Client: My starting design is a nanobody against a STAS/SEC14 domain-containing protein from Deferribacter.

Nanobody: QVQLVESGGGLVQAGGTLKLSCAASGSIADMLSLAWYRQAPGKQRELVASISSSGKPAYADSVKGRFTISKDNAENTLYLRMNSLKPEDTAVYYCKAKTFPDLELDNYWGQGTQVTVSS

Target: MDRLQVISHKGKTIIYLDFSKATPMEFYQLIEEGKKVISSLQKGSVYTLVNVTDLMGGKEQQLALKDFAEHNKPFVKVGAVVGVTGWRKAVYSLILRLTGRKNLKLCNTLEEAKDWLATQ

A model of the two together, with the target as the first chain:
Amino acid sequence: MDRLQVISHKGKTIIYLDFSKATPMEFYQLIEEGKKVISSLQKGSVYTLVNVTDLMGGKEQQLALKDFAEHNKPFVKVGAVVGVTGWRKAVYSLILRLTGRKNLKLCNTLEEAKDWLATQ
Amino acid sequence: QVQLVESGGGLVQAGGTLKLSCAASGSIADMLSLAWYRQAPGKQRELVASISSSGKPAYADSVKGRFTISKDNAENTLYLRMNSLKPEDTAVYYCKAKTFPDLELDNYWGQGTQVTVSS
């Protein structure tokens, strides 16, 4: 299954980005593909679902995620994120503060995230 | 539909160099991503190197520093320069293109080219 997918859920088109357990190579490939897809869509229109479950990475990957969030900001209407646990919550909050992203929601499961996105 | 044709494979002694080419039947400038994969006998196909639409490369740890991916948008060709080849690099090498027309993800594969590295 491709890590980048287009999901149709209850009438909503969602761009799904599966970073779960990604190796560094898979991680950076998905970042670049995600940037291209998201920037090809109308500004303010994109619904995203990002899965970072068990994503291992250090400072370099954290900076890349900040850059990714910043790049996507003008295109995303609303986004959901799953898999942010433990110490990663502090990194998530810092990325939101540094990028000014206010349109992301932490969800516990992919199904919860899809259902929430469909109400938006 | 995109057709991909690999060339440049062959038999080479350890420590040698090969340059693989992948000719595309259409523009590669619009591709979401381009990549080289390889499959050794009895193993799963693995990602070796990728290059984004903006030209950013990425490499598997096993080839980093030895392999270089590049593309020529004018010639619609993807390349893999392989230096310091080792017997464990022996595999069929595949070119892959990913496109995203109208929110539909399409994956295209070449037929592969054999690389054999003798000790």

How does it sit?

Consultant: CDR1 and CDR2 lie against the target's helical Glu32, Glu33, Lys36 and Val37, and framework Leu47 meets target Met25. In CDR3, Lys98 forms salt bridges with target Asp2 and Glu33, while Phe100 rests on target Val6 and Val37. Numbering is sequential along each chain. Nothing here has been made or tested; structures and outcomes alike are computed.

Client: Binder Leu32 contacts target Glu33, Lys36 and Val37, while Tyr59 grazes target Met25. Is L32F+Y59H likely to reinforce the interaction?

Consultant: No, it is predicted to undermine it severely. No reliable pose emerges. Phenylalanine may crowd the helix, but the two mutations' effects cannot be separated.

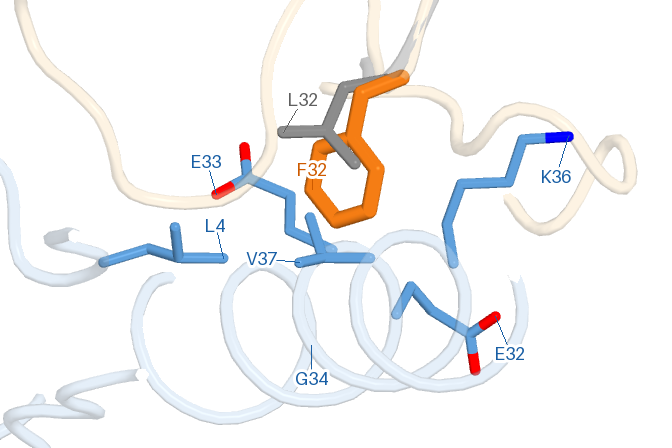
L32F overlaid on the earlier pose, with the old side chain gray, the new orange, and target residues including Glu33, Lys36 and Val37 blue. Each close-up shows one of several predicted models, with close polar atoms joined by dashes; the description keeps to bonds found in a majority of the models.

Client: Binder Ser50 only brushes target Met25 and Gln29. Weaker or stronger with S50R?

Consultant: Weaker, as modelled. Arginine reaches Gln29, but binder Lys56 loses its salt bridge to target Glu32. The added bulk may disturb CDR2.

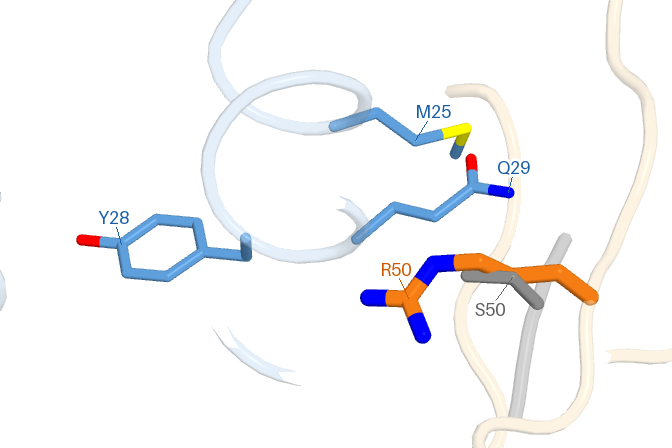
S50R beside target Met25, Tyr28 and Gln29.

Client: Would L32H, at the binder's helix-facing leucine, improve our hit?

Consultant: No, a major predicted setback. The binder's placement becomes uncertain, perhaps because a polar ring suits Val37 poorly.

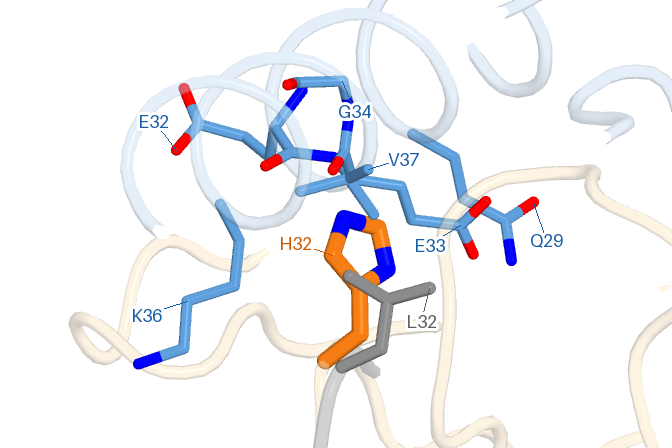
L32H overlaid on the earlier pose, near target Glu33, Lys36 and Val37.

Client: Binder Lys56 lies against target Glu32 and pairs with its charge. Might K56V bind more poorly?

Consultant: No, better binding is expected, so this mutant becomes the template for further mutations. Valine still touches Glu32. Binder Phe100 trades target Val6 for Lys36 and Ser40, while binder Leu103 picks up Val6. Compact packing may be worth more here than a flexible lysine's salt bridge.

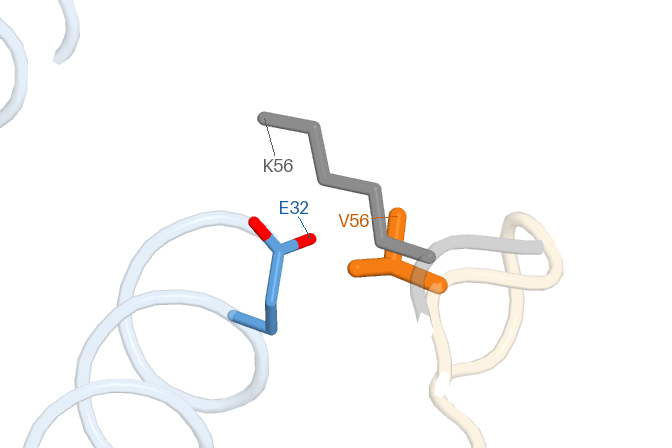
K56V beside target Glu32.

Client: What is your verdict on L32Y, again at the leucine against the target helix?

Consultant: Unfavourable; predicted binding falls sharply, with no dependable pose. A ring probably does not fit here.

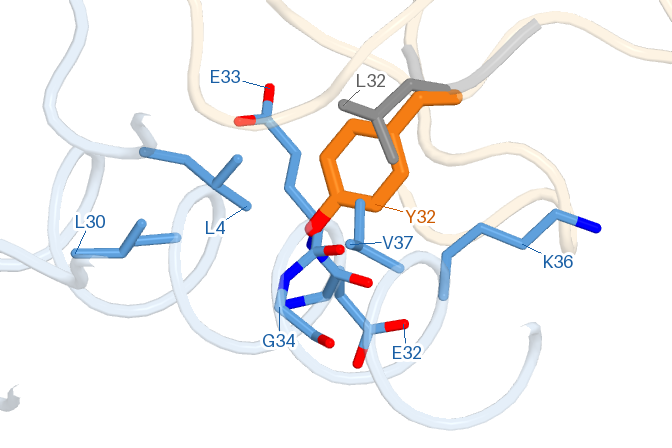
L32Y overlaid on the earlier pose, near target Glu33, Gly34 and Val37.

Client: In the template, Leu105 of CDR3 rests on target strand residues Leu4 and Gln5. Is L105A likely to reinforce binding?

Consultant: No, it is expected to weaken it greatly. No convincing pose remains; alanine is probably too short to cover the strand.

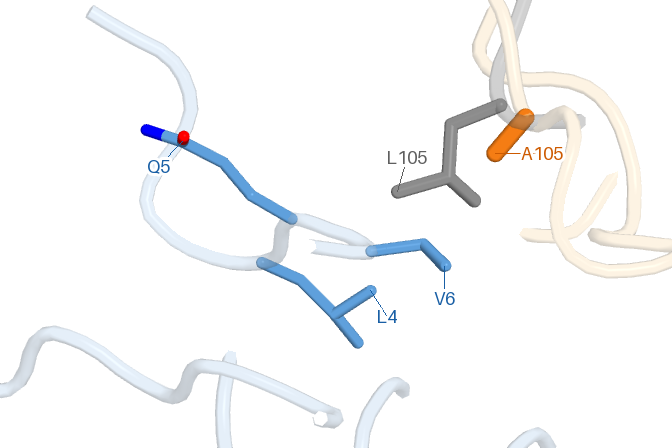
L105A beside target Leu4, Gln5 and Val6.

Client: Binder Ser52 sits against target Glu32. Weaker or stronger with S52D?

Consultant: Much weaker, by prediction. The pose is unresolved, plausibly because two negative charges repel.

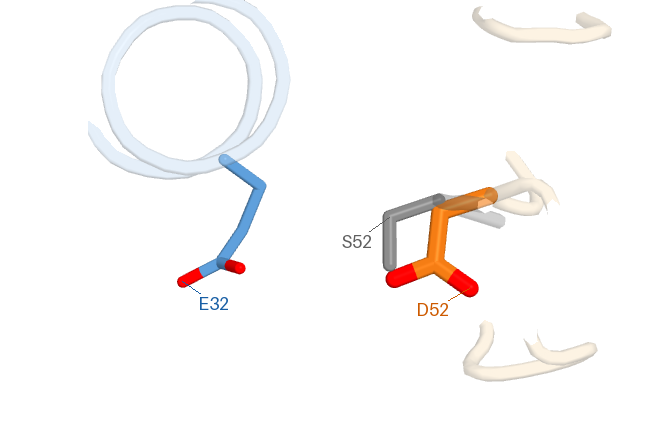
S52D beside target Glu32.

Client: Binder Leu32 meets the target helix, and Leu105 the strand. Would swapping the template for L32I+L105I improve our hit?

Consultant: Yes, a predicted improvement, and both carry forward. Ile32 contacts target Leu4, Glu33 and Val37; Ile105 contacts Leu4 and Val6. Binder Phe100 exchanges target Lys36 and Ser40 for Leu41, and binder Lys96 loses a salt bridge to target Asp2. Hydrophobic packing may fit better, though neither mutation can take sole credit.

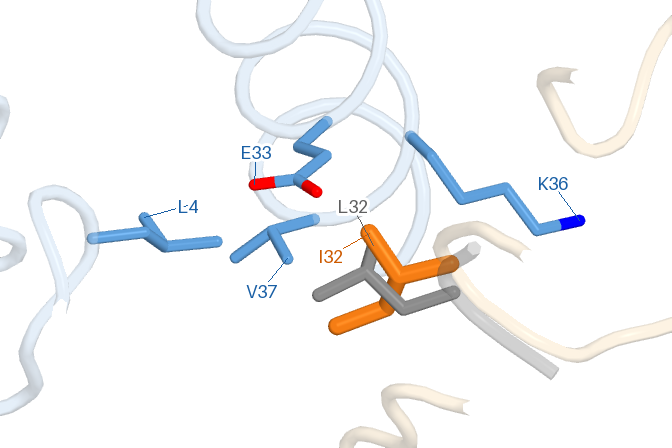
L32I beside target Leu4, Glu33, Lys36 and Val37.

Client: Might I105V, shortening that contact with target Leu4 and Val6, bind more poorly?

Consultant: No, similar binding is expected, and the template stays. Valine keeps only Leu4, which apparently suffices.

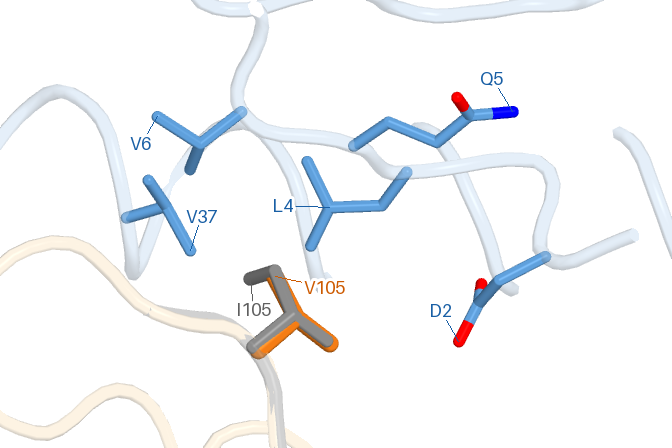
I105V near target Leu4, Gln5 and Val6.

Client: Binder Phe100 now nestles against target Val6, Val37 and Leu41. Your verdict on F100Y?

Consultant: Unfavourable; computed binding drops steeply. Tyrosine retains only Val37, suggesting that this greasy patch accommodates a hydroxyl badly.

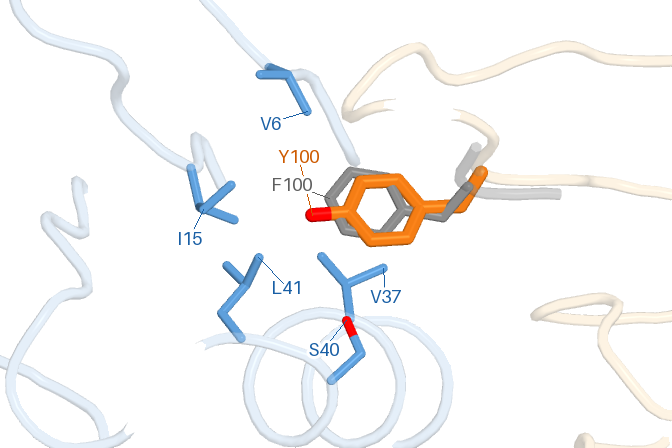
F100Y near target Val6, Val37 and Leu41.

Client: Binder Lys98 bridges target Asp2 and Glu33. Is K98Y likely to reinforce the interaction?

Consultant: No, it is predicted to undermine it badly. No trustworthy pose appears, probably because neutral, bulky tyrosine cannot replace those charge pairs.

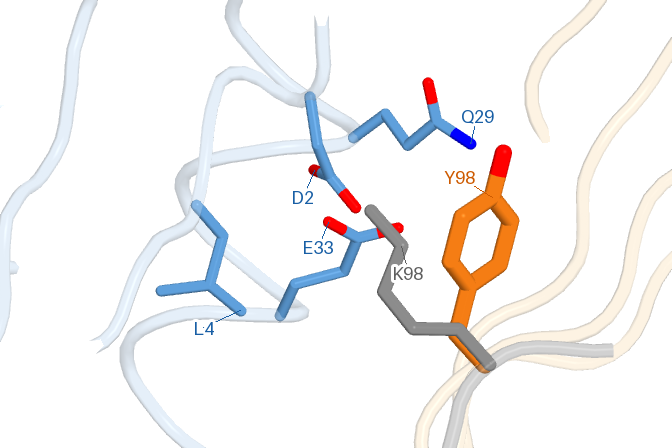
K98Y overlaid on the earlier pose, near target Asp2 and Glu33.

Client: Binder Ser54 skims target Glu32. Weaker or stronger with S54V?

Consultant: Neither, as modelled, so serine stays. Valine also hardly reaches Glu32, which suggests a peripheral position.

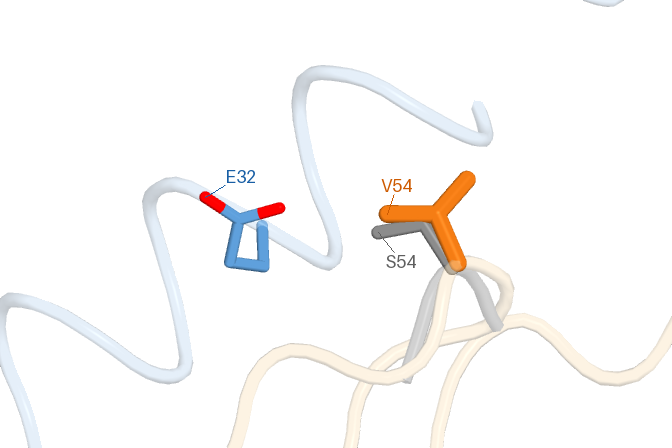
S54V beside target Glu32.

Client: Pro101 in CDR3 has no consistent target contact. Would adopting P101Y improve our hit?

Consultant: Yes, predicted binding improves, making this the template. Tyrosine has no consistent contact either, so the gain lacks a direct explanation. Binder Ile32 trades target Glu33 for Lys36, and Ile105 adds target Gln5; replacing proline may let the loop settle differently.

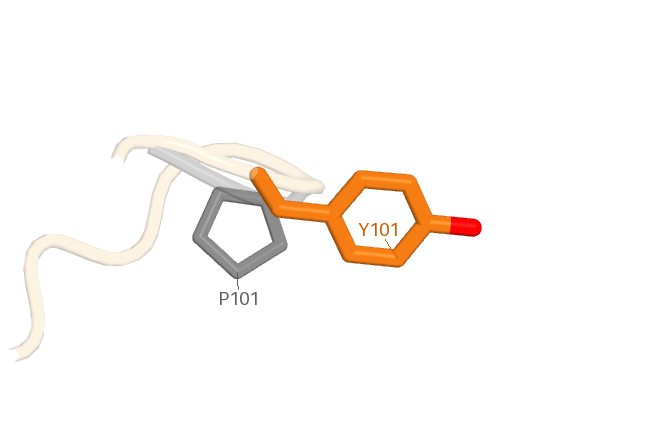
P101Y, with no target residue near enough to draw.

Client: Gly55 and Pro57 in CDR2 also lack lasting target contacts. Might G55D+P57M bind more poorly?

Consultant: No, binding is expected to be similar, and neither mutation is kept. Both new residues remain unengaged, probably explaining the indifference.

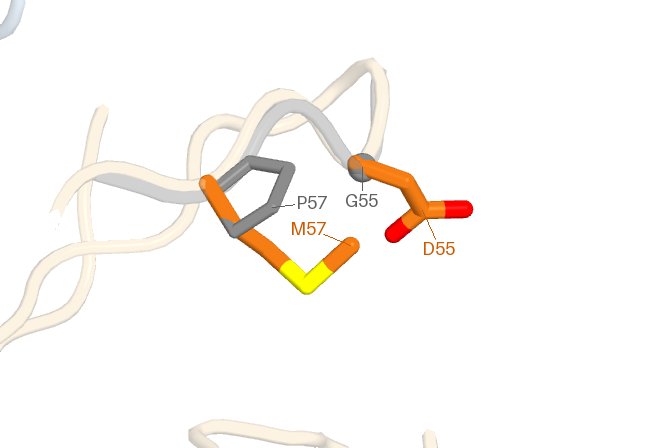
G55D+P57M, with no target residue near enough to draw.

Client: Binder Ile105 now covers target Leu4, Gln5 and Val6. What verdict for I105S?

Consultant: Unfavourable; predicted binding goes far down. Serine merely grazes target Asp2, Leu4 and Val6. Binder Lys98 gains a hydrogen bond to Leu4's backbone but loses its packing against target Glu33. As with alanine, lost hydrophobic surface is the likely cause.

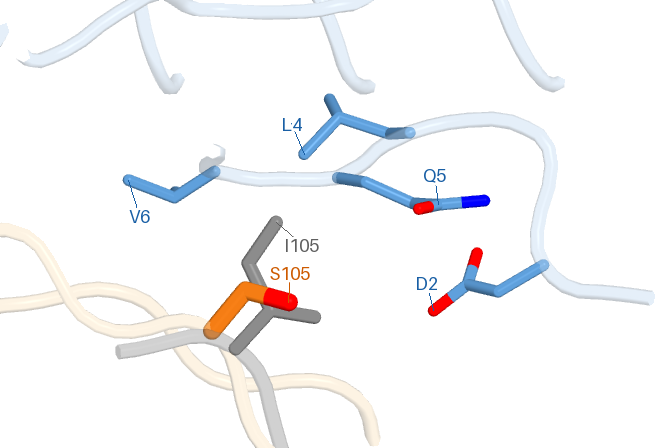
I105S beside target Asp2, Leu4, Gln5 and Val6.

Client: Asp30 in CDR1 scarcely reaches target Lys36. Is D30N likely to reinforce binding?

Consultant: No, the prediction leaves it about as is, and the template stands. Asparagine hydrogen-bonds to Lys36, perhaps just offsetting the lost charge attraction.

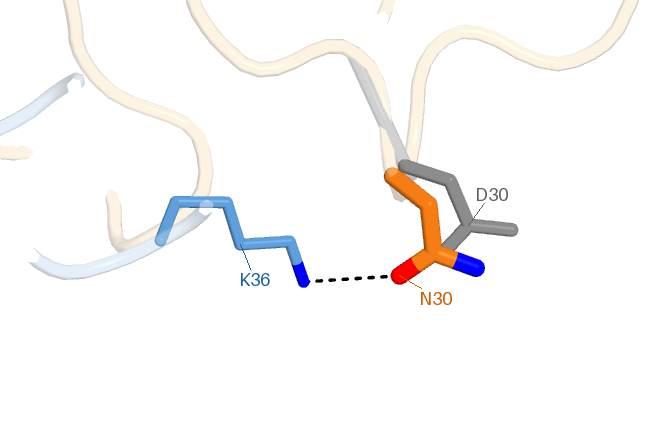
D30N beside target Lys36.

Client: Which design is best overall?

Consultant: The one carrying L32I+K56V+P101Y+L105I. It is predicted to bind far better than the start, with a confidently modelled interface.

Its sequence: QVQLVESGGGLVQAGGTLKLSCAASGSIADMISLAWYRQAPGKQRELVASISSSGVPAYADSVKGRFTISKDNAENTLYLRMNSLKPEDTAVYYCKAKTFYDLEIDNYWGQGTQVTVSS

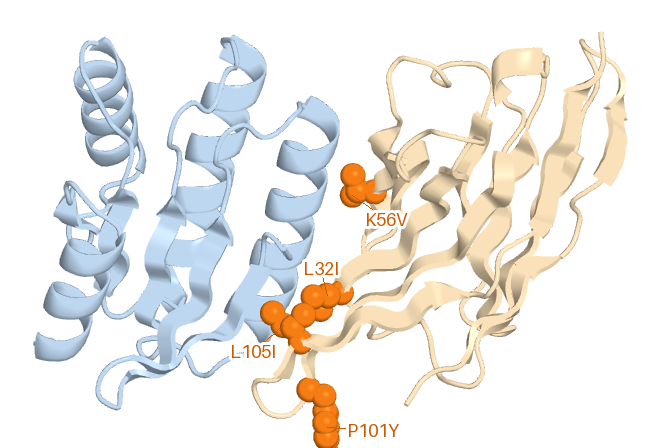
The final complex, with the target pale blue, the binder pale orange, and side chains differing from the start as orange spheres.

Client: What does this target want from a binder?

Consultant: The predictions favour nonpolar side chains across the target's Leu4, Val6, Val37 and Leu41. On the binder, that means leucine or isoleucine at 32, phenylalanine at 100, and a branched hydrophobic residue at least valine's size at 105. They also favour Lys98, pairing with target Asp2 and Glu33. Near target Glu32, small neutral residues do well, namely binder Ser52 and Val56, so an acid does not always need a charged partner. Binder Ser33, Leu47 and Ser53 keep their contacts in the final design, though no mutant probes them.

The predictions argue against rings at binder position 32, arginine at 50, aspartate at 52, tyrosine at 98 or 100, and alanine or serine at 105. Positions 30, 54, 55 and 57 tolerate the mutations tried, while tyrosine at 101 appears to help indirectly.